Interviewer: The target is tRNA(fMet)-specific endonuclease VapC: MNKIKIYLDTSVISYLDQQDAPERMKETQEIWELFKEGKYEVYISDVVVYEINQCSREKRETLLDYLDQIEYNIIETDEGTVELAEKFIDFGFLKRKSYDDCRHIAAAILAGCDFIISWNFKHIVNVKTIRGIKAITTYEGYKDLMIYPPSALLEEEEEDYGSDDKRT

The starting minibinder is: LSRLQRIQIALRMTINELDAEAEEIKKEIKRLKDSDEDNEEEIEKLNDRLTKVFFAIFYTFRALLAAKAAYAAEQAN

Predicted complex (target, then binder):
């Protein structure tokens, strides 16, 4: 049985400990429970490792504690990742200053992930990037990569508070 | 000190040393980038080394977490 392969960028991990955004933090912690259950095949990359190491020592330790709670795979980026990331910039839907965002997406594509999950709406989870990535994966013959925010993994509540039943 | 406590101390010292090495590499990269000289090859070597240091930090922390868990399990017994 093949699990859905999900790539997490650093924004998802960072929001596990983000007191300034309590609703996103709560949603991210809920998704973490799904990962603990082993429902998905989870991926990160050396770009995530790099970005975690840019945090304060205290935040780095907190994020690494969360990662230790789940099973995940680490994608090692290489020259092929760099070449694909450069194509996103050459096509013009992502900019040089977003190079690390390009590396996240490229790593996810080359590893054959089904989804990339990110809180980065500005550069990743937006129509321009989604359309550009679809064009690249189609033209180059890669597997489709779906781009979603973390909230897309949360199932609708099973409680039906708007129901017309007369239980009261 | 127990053996697992000495291991935790050694792992934290290793992380401190690796953090210091990462800072020195970052300083040298900045110095080379601020120079008017063409330093692309040396900067590439330093970035490769920095990446290796970051992975060493990452795996050393995982070992530290494992040592902490093992120690906690011994204390619960």
């Amino acid at each position: 049985m093949n699990k859905i392969k999900i790539y997490l960028d650093t924004s998802v991990i960072s929001y596990l400990d983000q007191q300034d955004a309590p609703e996103r933090m709560k949603e991210t912690q809920e998704i973490w429970e799904l990962f603990k259950e082993g429902k998905y095949e989870v991926y990160i990359s050396d770009v995530v490792v790099y970005e975690i190491n840019q945090c304060s020592r205290e935040k780095r330790e907190t994020l690494l504690d969360y990662l230790d709670q789940i099973e995940y795979n680490i994608i090692e980026t290489d020259e092929g990742t760099v070449e694909l990331a450069e194509k996103f910039i050459d096509f013009g839907f992502l900019k040089r200053k977003s190079y690390d965002d390009c590396r996240h997406i490229a790593a996810a594509i080359l590893a054959g992930c089904d989804f990339i999950i990110s809180w980065n709406f500005k550069h990743i989870v937006n129509v321009k990037t989604i359309r550009g990535i679809k064009a690249i994966t189609t033209y180059e013959g890669y597997k489709d990569l779906m781009i979603y925010p973390p909230s897309a993994l949360l199932e609708e509540e099973e409680e039906d508070y708007g129901s017309d039943d007369k239980r009261t | 000190l127990s053996r697992l406590q000495r291991i935790q101390i050694a792992l934290r010292m290793t992380i401190n040393e690796l953090d210091a090495e990462a800072e020195e590499i970052k300083k040298e990269i900045k110095r080379l980038k601020d120079s008017d000289e063409d330093n692309e090859e040396e900067i590439e070597k330093l970035n490769d080394r920095l990446t290796k240091v970051f992975f060493a930090i990452f795996y050393t922390f995982r070992a530290l977490l494992a040592a902490k868990a093992a120690y906690a399990a011994e204390q619960a017994n």

Designer: All structures and outcomes here are computed predictions, with no binding measured.

Interviewer: I'm curious whether the binder swaps F55I/R62W leave the target bound more firmly than the starting design does.

Designer: No, far less firmly, by prediction. On the binder's second helix, F55 rests against target D46 and V49, while R62 only grazes target Y72. The variant cannot be placed reliably, so contacts don't reveal which swap is responsible. The start remains the working design.

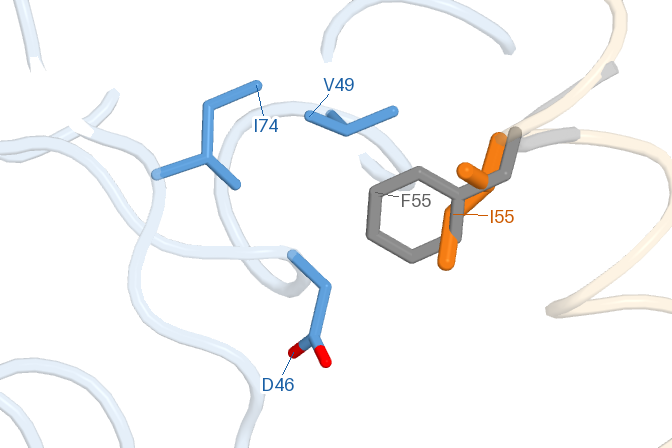
Binder swap F55I, with the old side chain gray, the new one orange, and target D46, V49 and I74 blue. Each close-up shows one of several predicted models, with close polar atoms joined by dashes; only those that persist from model to model count as bonds in the text.

Interviewer: How would F54Y change the binder's engagement with the target?

Designer: It strengthens predicted engagement. Either ring lies against target Y50 and N53, but tyrosine adds a hydrogen bond to target Q54, which probably explains the gain. F54Y joins the working design.

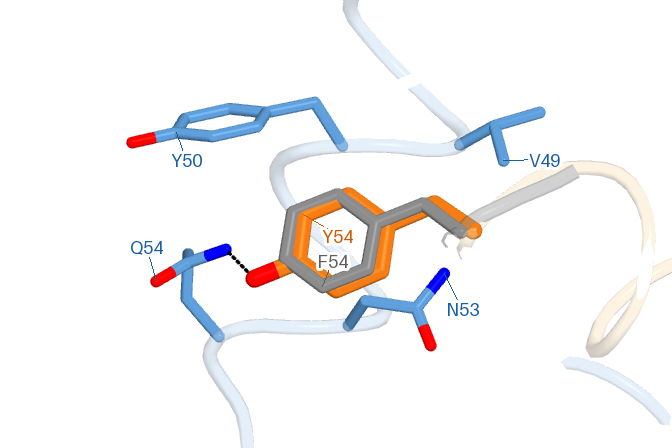
F54Y beside target Y50, N53 and Q54.

Interviewer: Does Y54M favour binding or disfavour it?

Designer: Disfavours it, in the model. Methionine still meets target Y50 and N53, but gives up the ring and the hydrogen bond to target Q54. Tyrosine stays.

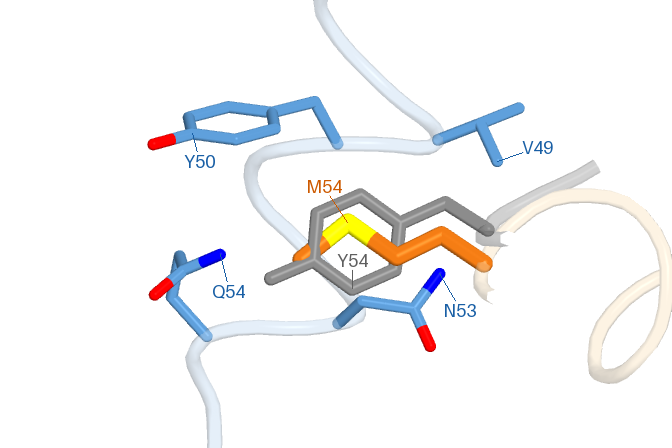
Y54M with target Y50, N53 and Q54.

Interviewer: Would N16Q tighten or loosen the grip on the target?

Designer: Neither, as predicted. N16, on the binder's first helix, hydrogen-bonds to target R57, whereas the longer glutamine finds no lasting partner. That bond seems to matter little. The working design keeps N16.

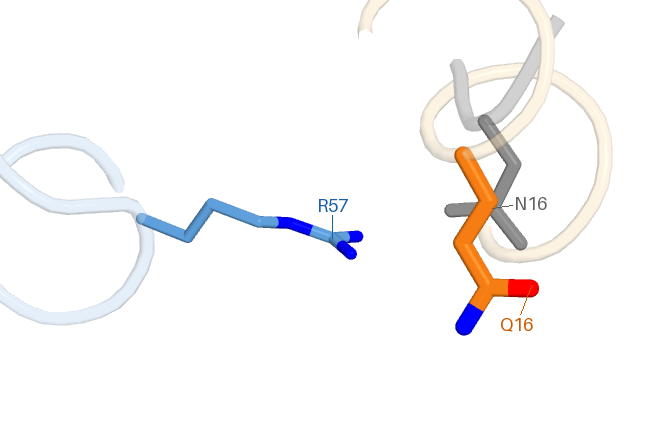
N16Q near target R57.

Interviewer: Does F58I/F61Q leave the target bound more firmly than the working design does?

Designer: No, the modelled hold is far weaker. Binder F58 spans target V49, L64, Y72 and I74, while isoleucine reaches only the first two. Binder F61 lies along target E61 and L64, and glutamine keeps only L64. Binder R12 also loses its salt bridge to target E61, and binder L65 its contact with target D68. Poorer coverage of this largely hydrophobic surface is a likely cause, though the swaps' effects can't be separated. Both are dropped.

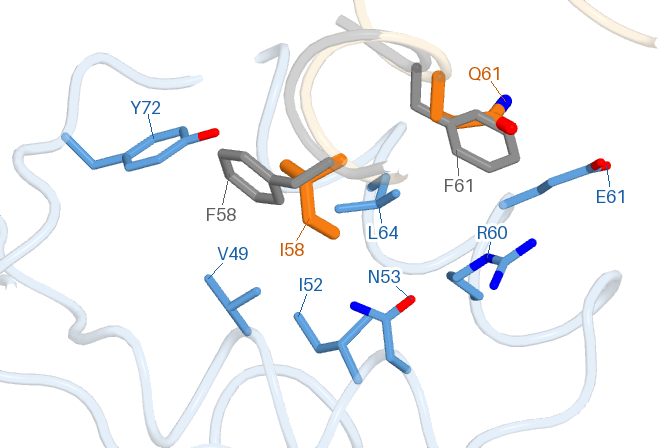
F58I/F61Q among target V49, E61, L64 and Y72.

Interviewer: How would N16L/Y54Q change engagement?

Designer: It greatly weakens predicted engagement. The swaps replace the binder's hydrogen-bond partners for target R57 and Q54, including the ring against target Y50 and N53. No trustworthy arrangement emerges, so the new contacts are unknown. The earlier single swaps make position 54 the likelier cause, without proving it. Neither is kept.

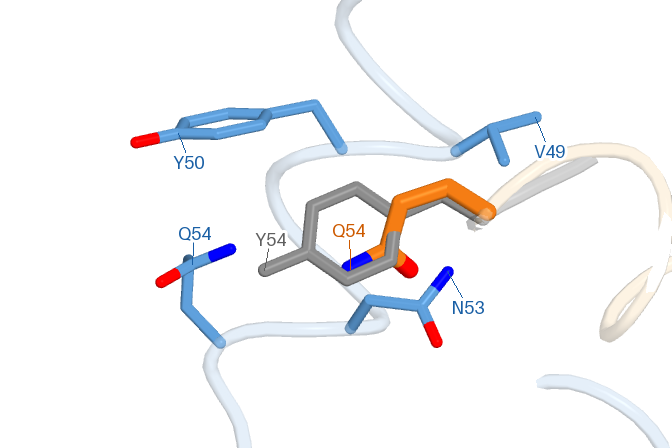
Y54Q, overlaid on the working design's pose, with target Y50, N53 and Q54.

Interviewer: Does N16D favour binding or disfavour it?

Designer: Neither, it seems from the prediction. Aspartate turns the hydrogen bond with target R57 into a salt bridge. Since removing that contact also made little difference, this position appears to contribute little. N16 stays.

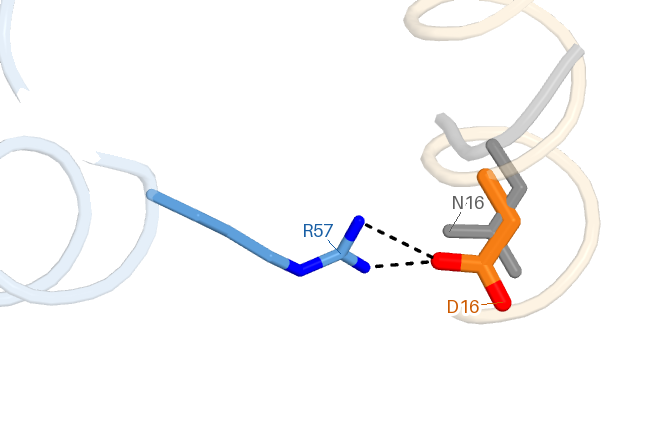
N16D beside target R57.

Interviewer: Would F61D/R62H tighten or loosen the grip?

Designer: Loosen it severely, the model says. Aspartate at binder position 61 still touches target L64 and pairs with target R60, but it puts a negative charge near target E61, where the ring used to rest. Binder R62 only skimmed target Y72 and I74; histidine instead meets target L64 and D68, while binder L65 loses D68. Repulsion and the missing ring may outweigh the new contacts, but neither swap is tested alone. Both are set aside.

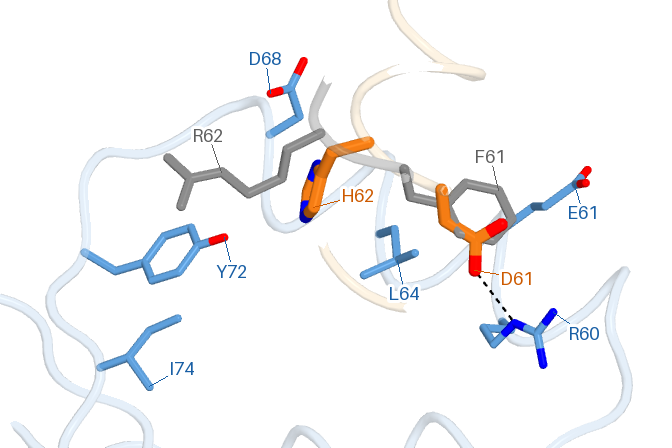
F61D/R62H with target R60, E61, L64 and D68.

Interviewer: I'd like to know whether I57S leaves the target more firmly bound.

Designer: No, far less firmly, as computed. Binder I57 leans on target R60, whereas serine scarcely reaches target N53 and R60. Arginine has a long hydrocarbon stem, and a small polar side chain probably covers it poorly. Isoleucine stays.

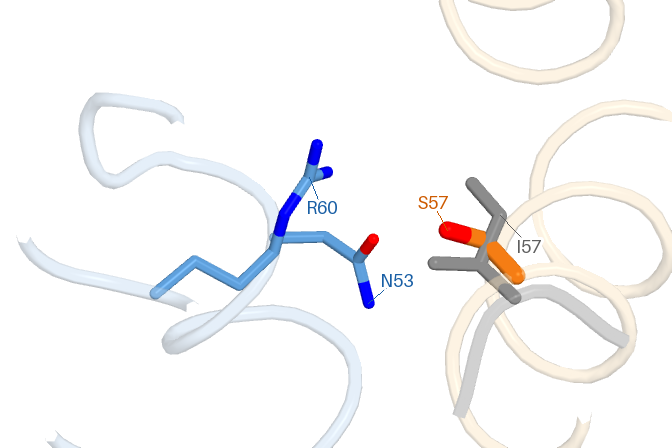
I57S near target N53 and R60.

Interviewer: How would R12E/I57E change engagement?

Designer: It sharply weakens modelled engagement. Binder position 12 loses its salt bridge to target E61 and merely brushes target R57. Binder position 57 trades packing against target R60 for a salt bridge with it. Elsewhere, binder I15 and F61 gain contact with target R57, and binder Y54 gains a backbone hydrogen bond with target N53, while binder L65 leaves target D68. The contacts don't clearly explain so large a fall. The working design is unchanged.

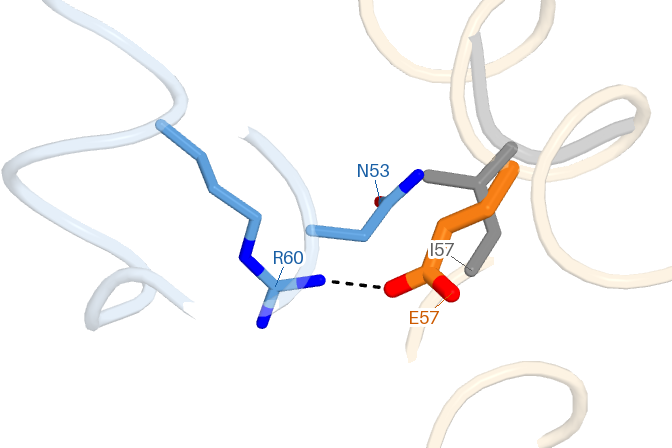
I57E with target N53 and R60.

Interviewer: Does L65K favour binding or disfavour it?

Designer: It is predicted to disfavour it. Binder L65 sits against target D65 and D68; lysine keeps the D68 contact and forms a salt bridge with D65. Perhaps that pairing doesn't repay the cost of restraining and partly dehydrating a flexible, charged side chain. Leucine is retained.

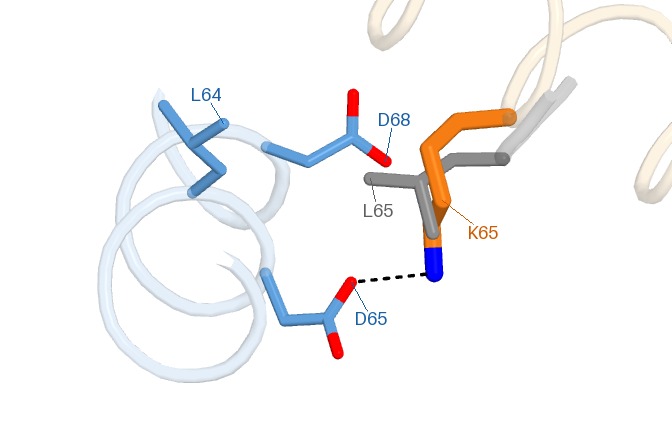
L65K beside target L64, D65 and D68.

Interviewer: Would F61Y tighten or loosen the grip?

Designer: Tighten it, by prediction. Tyrosine preserves the ring's contacts with target E61 and L64, and it also touches and hydrogen-bonds to target D65, which binder L65 no longer contacts. As at binder position 54, the benefit seems to come from adding a polar bond while keeping the ring. F61Y enters the working design.

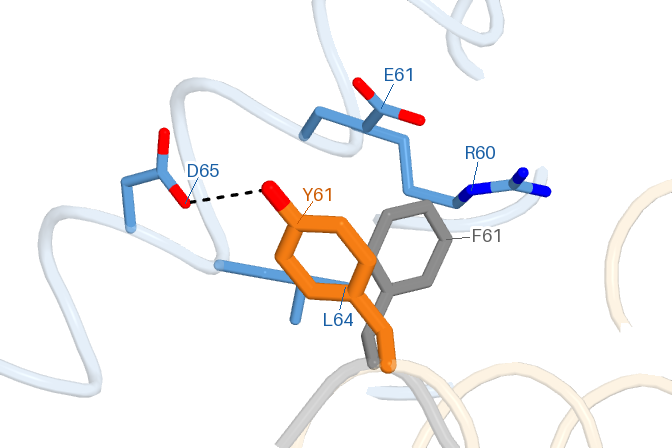
F61Y with target E61, L64 and D65.

Interviewer: Is the target bound more firmly with R12N/I57Y than with the working design?

Designer: No, about as firmly, in the model. Binder R12 pairs with target E61 but also sits near the like-charged target R57; asparagine makes no consistent contact. Tyrosine at binder position 57 keeps the packing against target R60, extends it to L64, and hydrogen-bonds to target R60 and E61. Gains and losses may cancel, or both swaps may be neutral. Neither is carried forward.

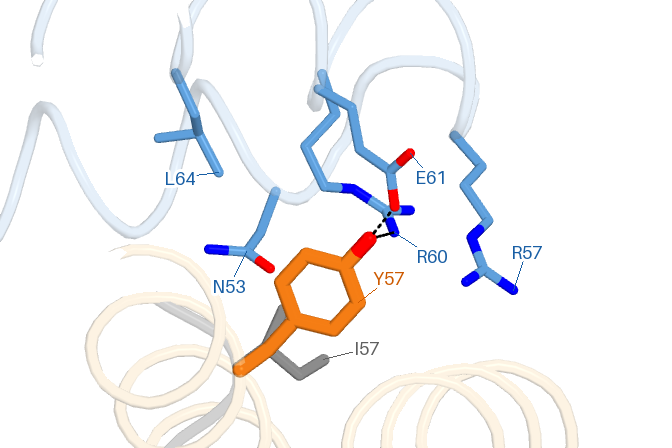
I57Y among target R60, E61 and L64.

Interviewer: How would F55Y change engagement?

Designer: It leaves predicted engagement essentially unchanged. Tyrosine stays against target D46 and adds a hydrogen bond to it, but loses phenylalanine's contact with target V49, possibly an even trade. The working design keeps F55.

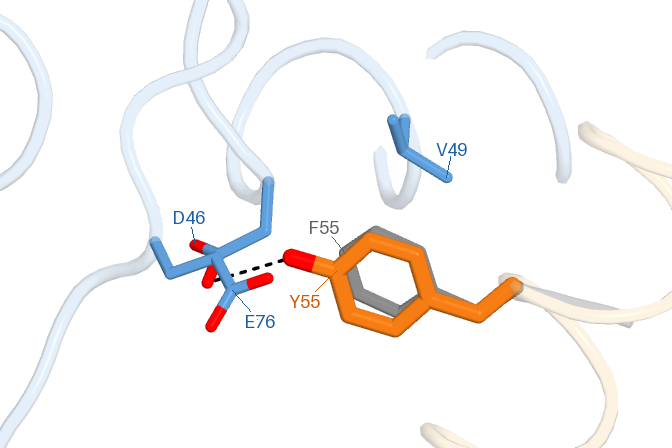
F55Y near target D46, V49 and E76.

Interviewer: Does F55M/F58H favour binding or disfavour it?

Designer: Favours it, as modelled. The flexible binder M55 keeps target D46 and V49 and also reaches I74. Binder H58 keeps target V49, gives up L64 and I74, and hydrogen-bonds to target Y72 where phenylalanine packed against it. Nearby, binder N47 gains a hydrogen bond to target Y50, binder L50 settles against that same tyrosine, and binder T51 meets target D46, although binder I57 leaves target R60. The helix may be seated a little differently, and the credit belongs to the pair. Both swaps are kept.

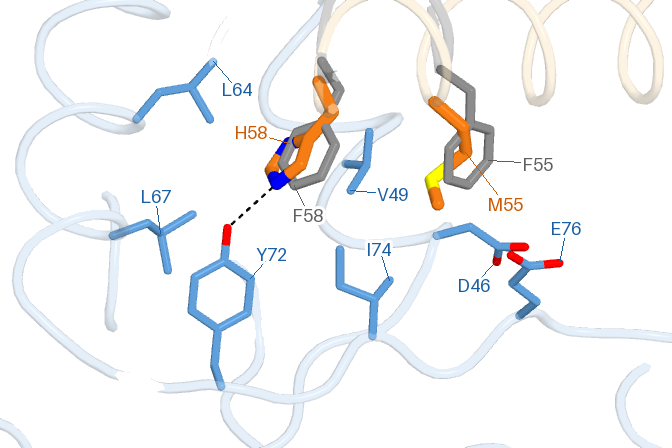
F55M/F58H with target D46, V49, Y72 and I74.

Interviewer: Which design comes out best overall?

Designer: The one carrying F54Y/F55M/F58H/F61Y, which ranks far above the start and has a confidently predicted interface: LSRLQRIQIALRMTINELDAEAEEIKKEIKRLKDSDEDNEEEIEKLNDRLTKVYMAIHYTYRALLAAKAAYAAEQAN

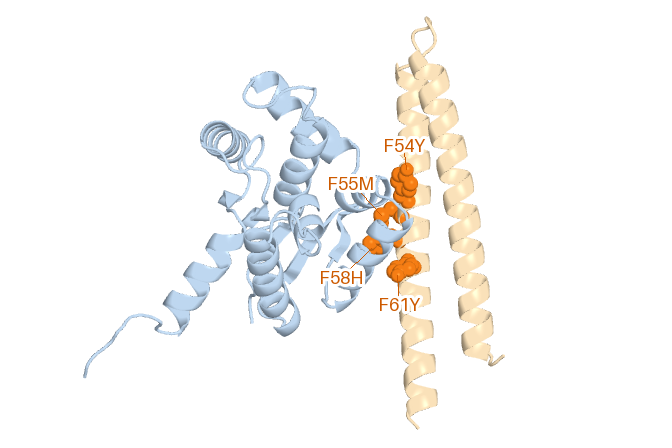
The final complex, with the target pale blue, the binder pale orange, and side chains that differ from the start as orange spheres.

Interviewer: What does this target want from a binder?

Designer: The predictions favour an interface carried mainly by the binder's second helix, with side chains that combine packing and hydrogen bonding. Tyrosine suits binder position 54, covering target Y50 and N53 while bonding to Q54, and binder position 61, covering target E61 and L64 while bonding to D65. Binder M55 and H58 together suit the patch around target V49, Y72 and I74, and leucine is preferred to lysine at binder position 65. Binder position 57 seems to need bulk, at least while it rests on target R60. On the first helix, binder D19 pairs with target R57 and R60, though no variant tests it, and position 16 tolerates similar polar residues.

The predictions argue against shrinking the large packing side chains or exchanging them for charges. Although this target surface is rich in charged residues, no variant that adds a salt bridge improves predicted binding.